Q: The target is a heme oxygenase from Actinomycetes, an enzyme that breaks down heme, and the binder is a 64-residue minibinder.

Target sequence: MGEARPESTLERFSIRLRAATRTDHSDNEHSAYMSALLDGRLAREQYAALVGQLYFVYDLLEQAADRMRRDAVAASFDLPGLRRREALKADLEFYYGPDWAERVQANDATRRYCDRLREVCFDWPGGFVAHHYTRYLGDLSGGQAIATLVTRTYGLSDDDGVRFYRFAEKPKHLKDRYRQLLDEAPWDEPERARIIEEVKVAYRLNAELTARLAHDLRIDPAA

Starting binder: MKTDKQKIEGIRRKFLEELLEDVYEGNEEALEKLRELIKELRELAKKHPEAQNLADVLQEVFFG

A model of the two together, with the target as the first chain:
């Protein structure tokens, strides 16, 4: 995160948002859990534990997406093919079996994340977009590498266990459309600033989720 | 002086912070920089198996 850019008041919002939150995003990707995942050091059940926590976050966020249909700006971000809830259920069924719903529970970091989603994503369209952006653009950007790693590490086939990271439309097309929606949204400057700050909150909540997983699963950051 | 593990972390950070979006969009300069990072990872992989896995994943995802 560099100094404020004194001459860039005409910068596209999608570029500004990415720049203002770049450190927060990078810090999430270097957590102990994520480092272990990217290094191939997680057991299969340790990866499945992440899928279990993400289910609660996406389930609630997609309920908020249903609520946001009443707001034309927020609703536009719920692009066809982005929703992850059913893919997460399929992955959980793969890892835990048909009784997966009885086997996964939200930990307290995930519950705090969900509490924030309830606070800001059901009645504040900008807050919904902040959390939606943080989850779905991240999934489209880094998720293919994670899916490839998981498939190689566990010898999986046919997208088994990694459907969460697979999208029917090409990730580039979805991301381009998403950035266009951010750029075209008719938010004033105070609203844009609020959205940027809420994206930072979203990254912090995700960092707490992965930190709690690392703690509970006894994952050592210094391998 | 950076340890080999610190170098691997630096490569992950550079990829995530500087290259990821441009590589997904097909930017030729970013793709060439990613190829150089993969070469660095393969050199580090002589002592650190996790570097080989990361190099293989990045190669597969972005270059086939």
């Amino acid at each position: 995160m560099g100094e404020a850019r004194p001459e860039s008041t005409l910068e596209r919002f999608s570029i500004r948002l990415r720049a203002a939150t770049r450190t927060d995003h990078s810090d999430n990707e270097h957590s102990a859990y994520m480092s272990a995942l990217l290094d191939g050091r997680l057991a299969r059940e340790q990866y499945a534990a992440l899928v279990g926590q993400l289910y609660f976050v996406y389930d609630l966020l997609e309920q908020a997406a249903d609520r946001m249909r009443r707001d034309a700006v927020a609703a536009s971000f719920d692009l066809p093919g982005l929703r992850r809830r059913e893919a997460l259920k399929a992955d959980l069924e793969f890892y835990y079996g048909p009784d997966w719903a009885e086997r996964v529970q939200a930990n307290d970091a995930t519950r705090r994340y969900c509490d924030r989603l309830r606070e800001v994503c059901f009645d504040w369209p900008g807050g919904f977009v902040a959390h939606h952006y943080t989850r779905y653009l991240g999934d489209l950007s880094g998720g293919q590498a994670i899916a490839t790693l998981v498939t190689r590490t566990y010898g999986l086939s046919d997208d088994d266990g990694v459907r969460f990271y697979r999208f029917a439309e090409k990730p580039k097309h979805l991301k381009d459309r998403y950035r266009q929606l951010l750029d075209e949204a008719p938010w004033d400057e105070p609203e844009r600033a609020r959205i940027i700050e809420e994206v930072k909150v979203a990254y912090r909540l995700n960092a707490e989720l992965t930190a709690r997983l690392a703690h509970d699963l006894r994952i050592d950051p210094a391998a | 002086m950076k340890t080999d593990k610190q170098k691997i972390e630096g490569i992950r950070r550079k990829f995530l912070e500087e290259l990821l979006e441009d590589v997904y969009e097909g930017n030729e300069e970013a793709l060439e920089k990613l190829r150089e990072l993969i070469k660095e990872l393969r050199e580090l992989a002589k002592k650190h198996p996790e570097a080989q896995n990361l190099a293989d994943v990045l190669q597969e995802v972005f270059f086939g």

Where do they meet?

A: The site is mostly helical, spanning target residues Arg18 to Asp39, Leu140 to Thr153 and Pro171 to Arg179. The binder faces it with helices 1 and 3. Every structure and change in binding described here is computed rather than measured. Each candidate is compared with the baseline, the best design so far.

Q: K5Y, E9S and R12F alter binder helix 1. Lys5 has no stable partner, Glu9 grazes target His30 and Ser35, and Arg12 lies against target Leu38 and forms a salt bridge with Asp39. Is this candidate worse at binding than the baseline?

A: Yes, it is predicted to be worse. No reliable bound arrangement emerges. Losing the salt bridge may contribute, but the replacements cannot be judged separately.

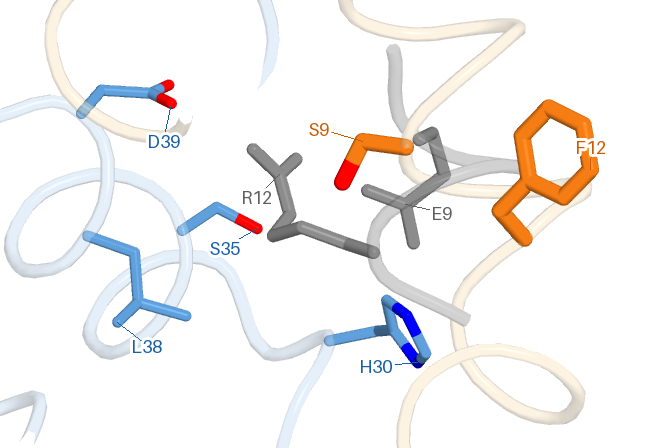
R12F and E9S, overlaid on the earlier pose near target His30, Ser35, Leu38 and Asp39, with old side chains gray, new ones orange and target residues blue. Here and below, any dashes link polar atoms that lie close in one sampled model; the description keeps to bonds found in a majority of the models.

Q: Binder Leu20, in helix 1, rests against target Ser141. Does L20A reduce affinity?

A: No, predicted affinity seems steady, and the baseline stays. Alanine makes no lasting contact, which suggests that leucine's packing adds little here.

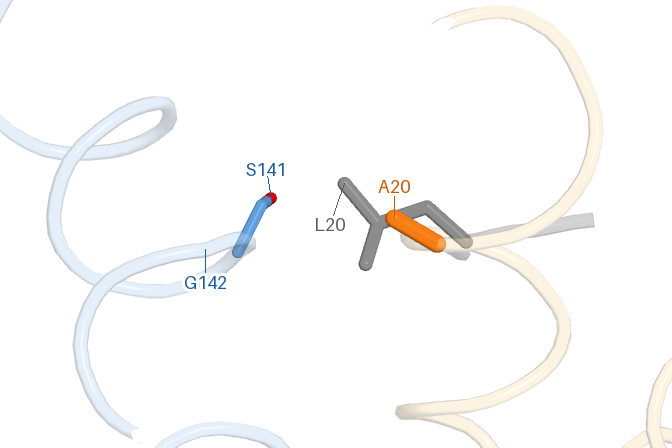
L20A beside target Ser141 and Gly142.

Q: In binder helix 1, Arg12 meets target Leu38 and Asp39, Glu17 hydrogen-bonds to target Ser26, and Glu25 pairs with target Arg179 near the like-charged Asp176. How do R12Y, E17G and E25D alter recognition?

A: Predicted recognition improves greatly, making this the baseline. Tyr12 packs against target Ser35, Leu38 and Asp39 and hydrogen-bonds to Asp39. Gly17 only brushes target His25 and Ser26, while Asp25, still near Asp176, pairs with both target Lys175 and Arg179. Tyrosine's ring and hydroxyl may suit this partly polar patch, and glycine may let the helix sit closer, but no single replacement can take the credit.

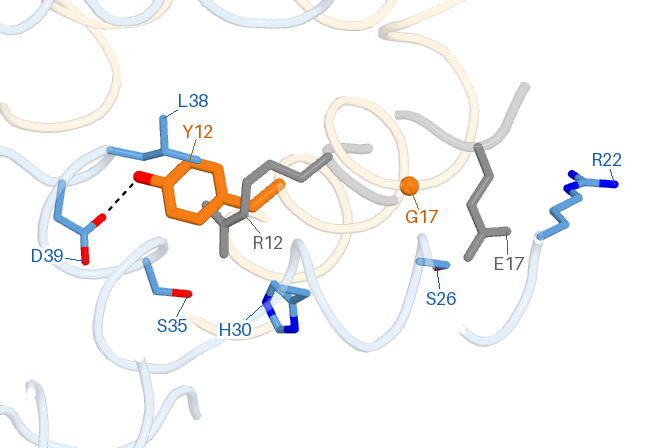
R12Y and E17G with target Arg22, Ser26, His30, Ser35, Leu38 and Asp39.

Q: Binder Ile8 and Leu58 graze target Asp39 and Ala145 respectively, and binder Arg13 leans on target His30. Is the candidate with I8N, R13E and L58F worse at binding than the baseline?

A: Yes, it is predicted to be much worse. Asn8 has no stable contact, while Glu13 and Phe58 keep the old partners. Binder Glu9 loses its hydrogen bonds to target His30 and Ser35, which may outweigh a new salt bridge from binder Glu18 to target Arg22.

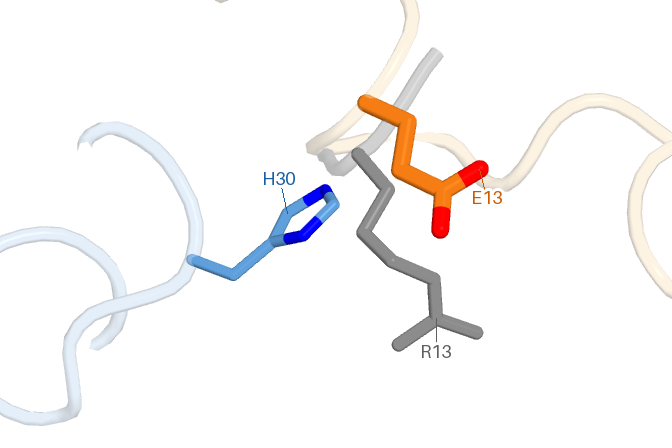
R13E beside target His30.

Q: Binder Gly17 skims target His25 and Ser26, Glu21 pairs with target Arg18 and Arg179, and Asp25 with target Lys175 and Arg179. Do G17Y, E21D and D25R reduce affinity?

A: Yes, predicted affinity falls sharply, and the binder has no dependable placement. Plausibly tyrosine crowds the interface, the shorter acid reaches less well, or arginine is repelled by the target's basic residues.

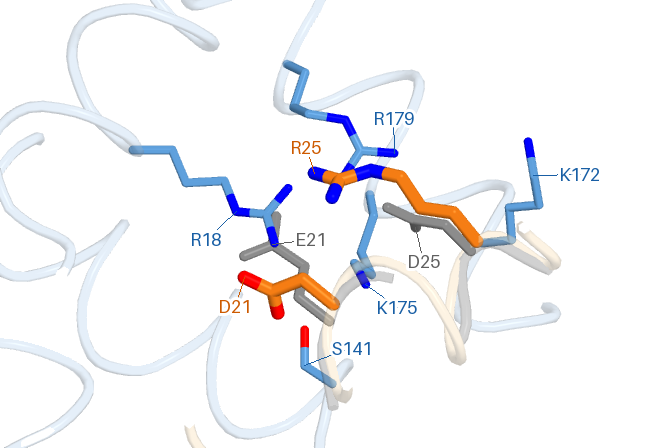
E21D and D25R, overlaid on the earlier pose, with target Arg18, Ser141, Lys172, Lys175 and Arg179.

Q: Binder Phe62, in helix 3, makes only glancing contact with target Ala145. How does F62V alter recognition?

A: Modelled recognition worsens greatly, leaving the pose uncertain. So faint a contact does not explain this; the ring may instead support the binder's own fold.

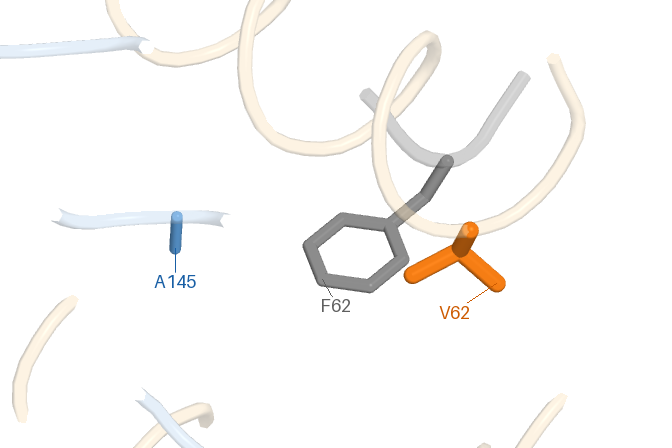
F62V near target Ala145.

Q: Binder Leu16, in helix 1, nestles against target Glu29 and Leu38. Is the L16Y candidate worse at binding than the baseline?

A: Yes, much worse in the prediction. No convincing complex forms, perhaps because tyrosine is too large for the space leucine fills.

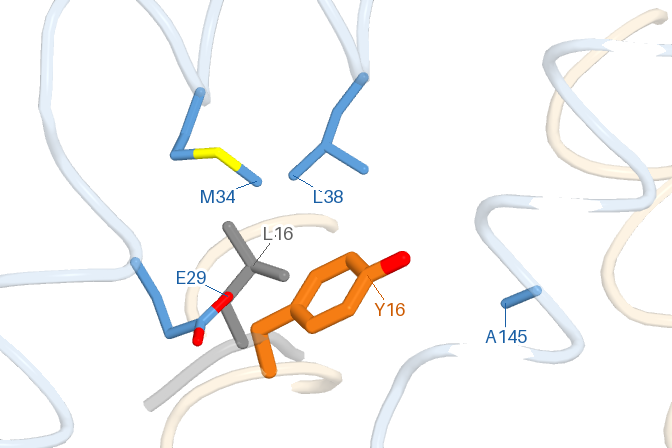
L16Y among target Glu29, Met34, Leu38 and Ala145.

Q: Does L16V, at that same contact with target Glu29 and Leu38, reduce affinity?

A: Yes, computed affinity drops steeply. Valine still touches target Glu29 but loses Leu38, and binder Tyr12 no longer packs against target Ser35. Being hydrophobic seems insufficient without leucine's reach and shape.

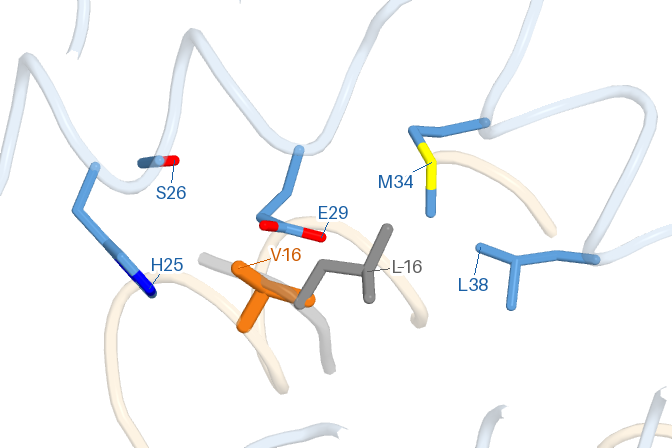
L16V with target His25, Ser26, Glu29, Met34 and Leu38.

Q: Binder Tyr12 covers target Ser35, Leu38 and Asp39, Leu20 meets target Ser141 and Gly142, and Asp25 pairs with target Lys175 and Arg179. How do Y12R, L20D and D25E alter recognition?

A: Predicted recognition is far poorer, and the binder shifts. Arg12 forms a salt bridge with target Asp39 but lacks tyrosine's packing, Asp20 has no stable partner, and Glu25 keeps both charge pairs. Lost packing is a likely contributor.

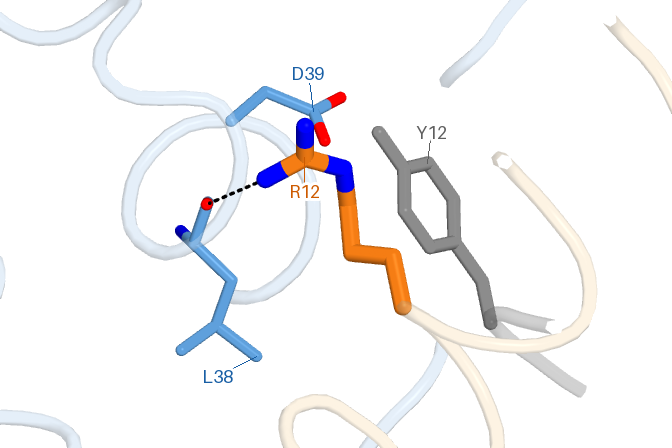
Y12R near target Leu38 and Asp39, with the old binder overlaid on the new pose.

Q: L20A now comes with E50Y and N53Q in helix 3. Binder Leu20 touches target Ser141 and Gly142, Glu50 sits against the like-charged target Asp39, and Asn53 hardly reaches target Leu149, Arg152 and Thr153. Is this candidate worse at binding than the baseline?

A: No, it is predicted to be better and becomes the baseline. Ala20 grazes target Ser141, Tyr50 rests on target Asp39, and Gln53 packs against target Leu149 and hydrogen-bonds to Thr153. Relieving repulsion and lengthening the amide side chain may both help. L20A alone makes little difference on the starting design, though its role could differ here.

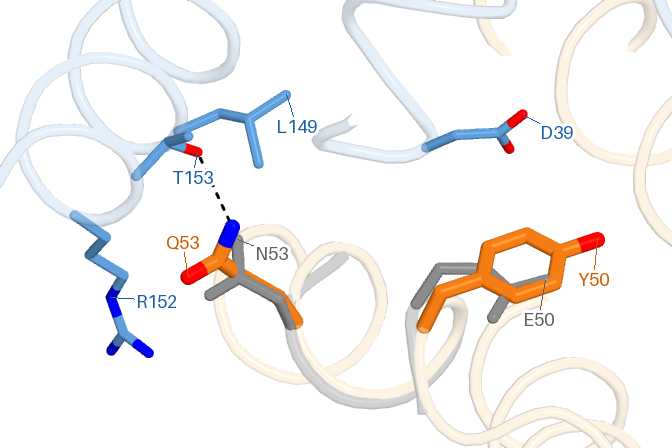
N53Q and E50Y with target Asp39, Leu149, Arg152 and Thr153.

Q: Binder Glu9 and Tyr12 hydrogen-bond to target Ser35 and Asp39 respectively, and Gly17 now has a backbone hydrogen bond with target His25. Do E9F, Y12K and G17P reduce affinity?

A: Yes, a large decrease is predicted. Contacts remain: Phe9 meets target His30, Lys12 pairs with target Asp39, and Pro17 presses on target His25, Ser26 and Glu29. However, binder Leu16 loses target Glu29. Proline lacks a backbone hydrogen-bond donor and may distort the helix, though its effect is not isolated.

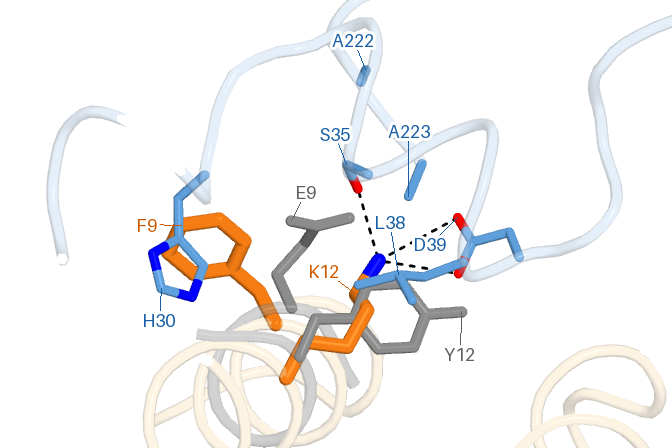
Y12K and E9F with target His30, Ser35, Leu38, Asp39, Ala222 and Ala223.

Q: Binder Val57, in helix 3, sits among target Ala145, Thr148, Leu149 and Arg152. How does V57W alter recognition?

A: Recognition is predicted to worsen severely, with no trustworthy pose. Tryptophan probably overfills a hollow that suits compact valine.

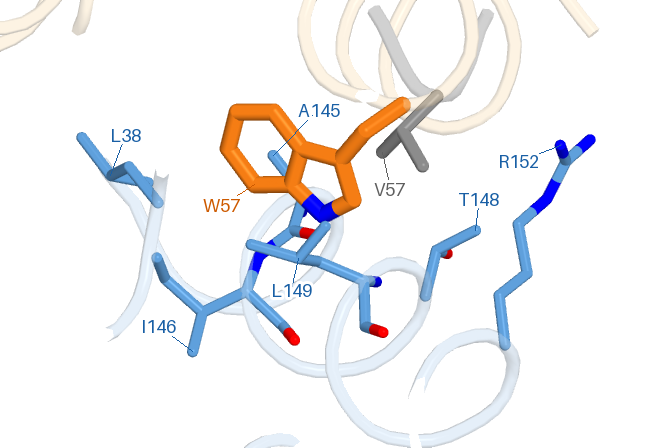
V57W, overlaid on the earlier pose, with target Leu38, Ala145, Ile146, Thr148, Leu149 and Arg152.

Q: Binder Tyr12 lies across target Ser35, Leu38 and Asp39, Arg13 hydrogen-bonds to target His30, and Asp25 bridges target Lys175 and Arg179. Is the candidate with Y12R, R13S and D25E worse at binding than the baseline?

A: Yes, its predicted binding is far worse. Arg12 and Ser13 keep the same partners, but Glu25 loses target Lys175, as does binder Glu21. A weaker charged network may matter, although the contacts only partly explain so large a drop.

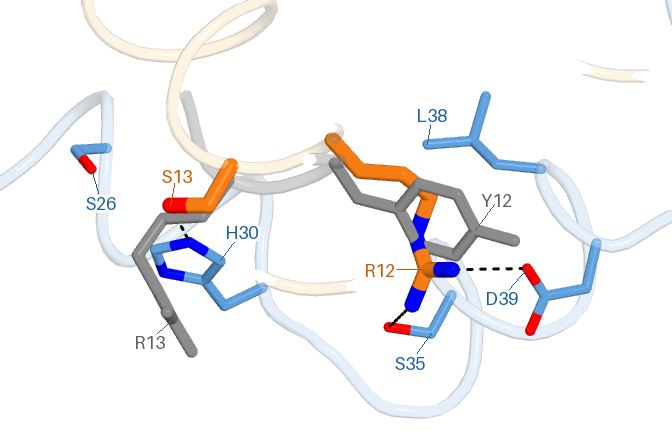
Y12R and R13S with target Ser26, His30, Ser35, Leu38 and Asp39.

Q: Binder Leu16 still packs against target Glu29 and Leu38. Does L16H reduce affinity?

A: Yes, modelled affinity decreases greatly. Histidine, like valine, keeps target Glu29 but misses Leu38. Together with the tyrosine result, this suggests a need for leucine's particular nonpolar shape.

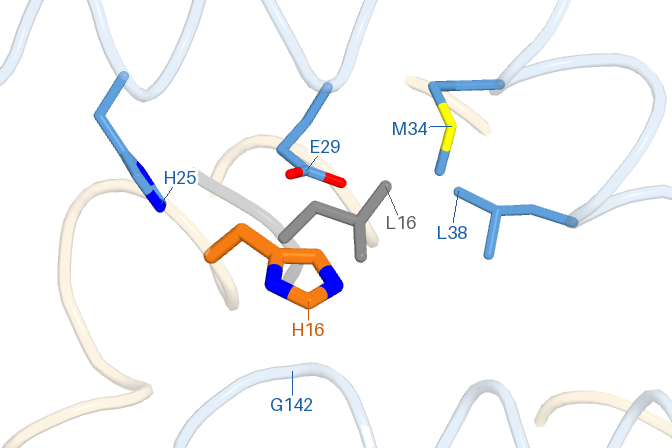
L16H with target His25, Glu29, Met34, Leu38 and Gly142.

Q: Binder Asp25 pairs with target Lys175 and Arg179, Tyr50 rests on target Asp39, and Val57 fits between target Ala145, Thr148, Leu149 and Arg152. How do D25E, Y50K and V57L alter recognition?

A: Computed recognition is much worse, and no clear binding mode appears. Longer side chains at binder positions 25 and 57 may fit poorly, or the lost ring may matter.

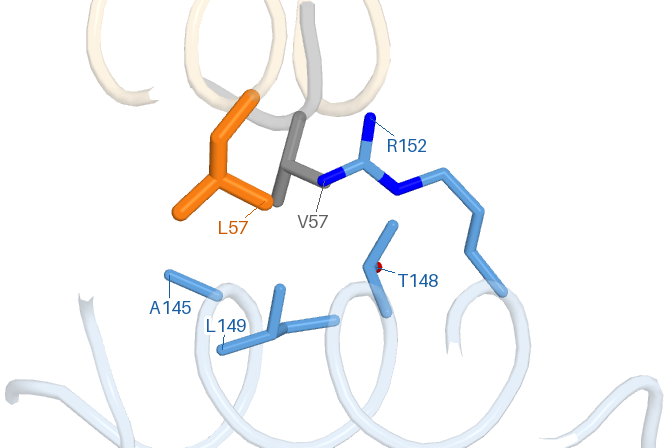
V57L among target Ala145, Thr148, Leu149 and Arg152.

Q: Binder Arg13 contacts target His30, Asp25 meets target Lys175 and Arg179, and Val61, in helix 3, touches target Gln144 and Thr148. Is the candidate with R13S, D25E and V61I worse at binding than the baseline?

A: Yes, it is expected to be far worse, and its placement is unresolved. Each candidate carrying D25E fares badly, hinting that the shorter acid fits better, but that replacement always has company.

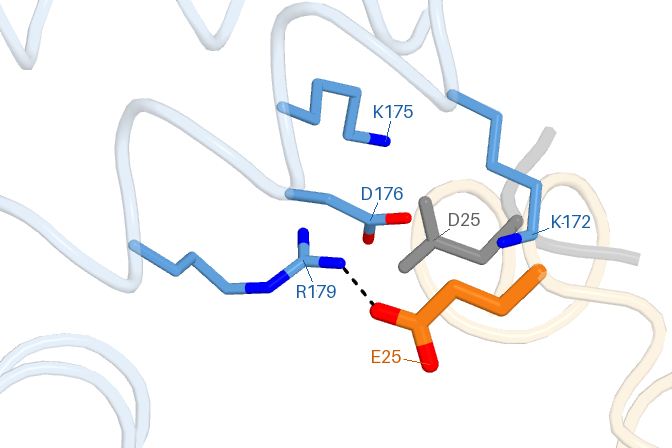
D25E with target Lys172, Lys175, Asp176 and Arg179.

Q: Binder Ile38, in helix 2, has no regular contact with the target. Does I38L reduce affinity?

A: Yes, predicted affinity falls a long way. The new leucine has no stable target contact either, yet binder Tyr12 loses its packing against target Ser35, and Val57 against target Arg152. Altered packing within the binder may displace its interface helices.

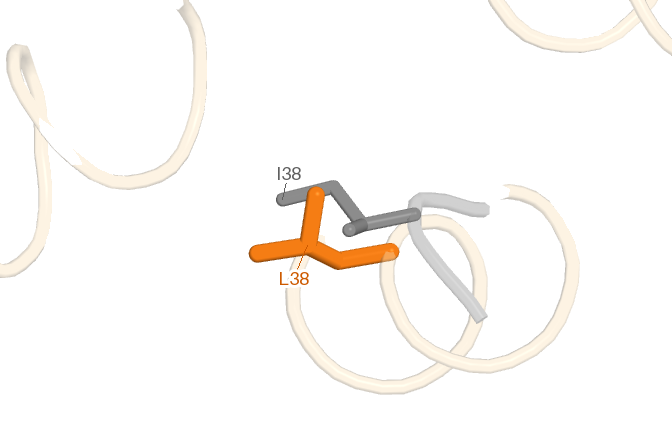
I38L, with no target residue near enough to draw.

Q: Binder Tyr24, in helix 1, lies against target Ser141, Gly142 and Gln144 and hydrogen-bonds to the backbone of Gln144 and Ala145. How does Y24Q alter recognition?

A: Predicted recognition improves, and this candidate becomes the baseline. Gln24 packs against target Ser141 and Pro171 and hydrogen-bonds to Gln144. A slimmer, flexible amide may fit this polar spot more comfortably than a rigid ring.

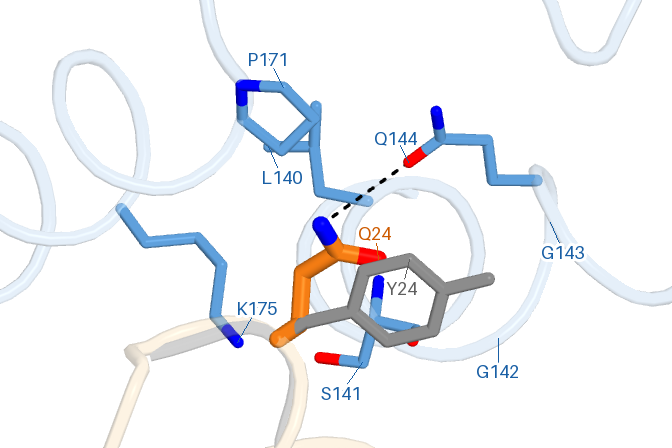
Y24Q with target Leu140, Ser141, Gly142, Gly143, Gln144, Pro171 and Lys175.

Q: Which design is best overall?

A: It is the one carrying R12Y, E17G, L20A, Y24Q, E25D, E50Y and N53Q. It is predicted to bind far better than the starting design, with a confidently modelled interface.

Final binder: MKTDKQKIEGIYRKFLGELAEDVQDGNEEALEKLRELIKELRELAKKHPYAQQLADVLQEVFFG

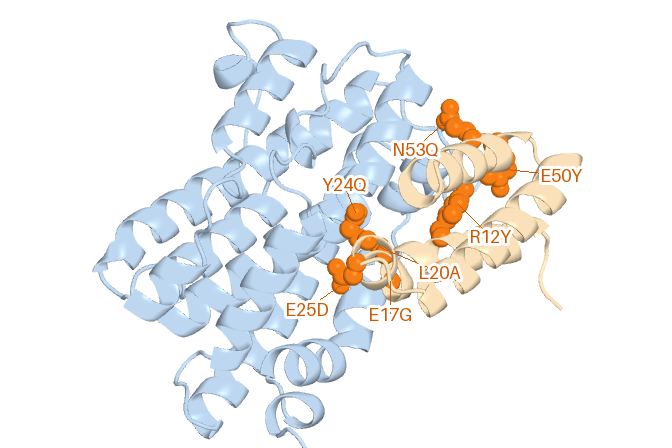
The final complex, with the target pale blue, the binder pale orange and side chains that differ from the start as orange spheres.

Q: What does this target want from a binder?

A: On binder helix 1, the predictions most directly favor leucine at 16, reaching target Leu38, and glutamine at 24, beside target Gln144. As a group, they favor tyrosine at 12 against target Ser35, Leu38 and Asp39, glycine at 17, and aspartate at 25. Binder Glu21, Asp22 and Asp25 supply negative charge for target Arg18, Lys175 and Arg179, while alanine suffices at 20.

On helix 3, they favor compact valines at 57 and 61 along the target helix bearing Thr148, with binder Glu60 pairing with target Arg152. Uncharged Tyr50 and hydrogen-bonding Gln53 on the binder are favored in combination.

They disfavor tryptophan's bulk at 57 and larger, shorter or more polar substitutes at 16. On evidence from combined replacements only, they also disfavor positive charge at 12 or 25, glutamate at 25, and proline or tyrosine at 17. They favor keeping binder Ile38 and Phe62 as well, which hardly meet the target but may hold the binding helices in place.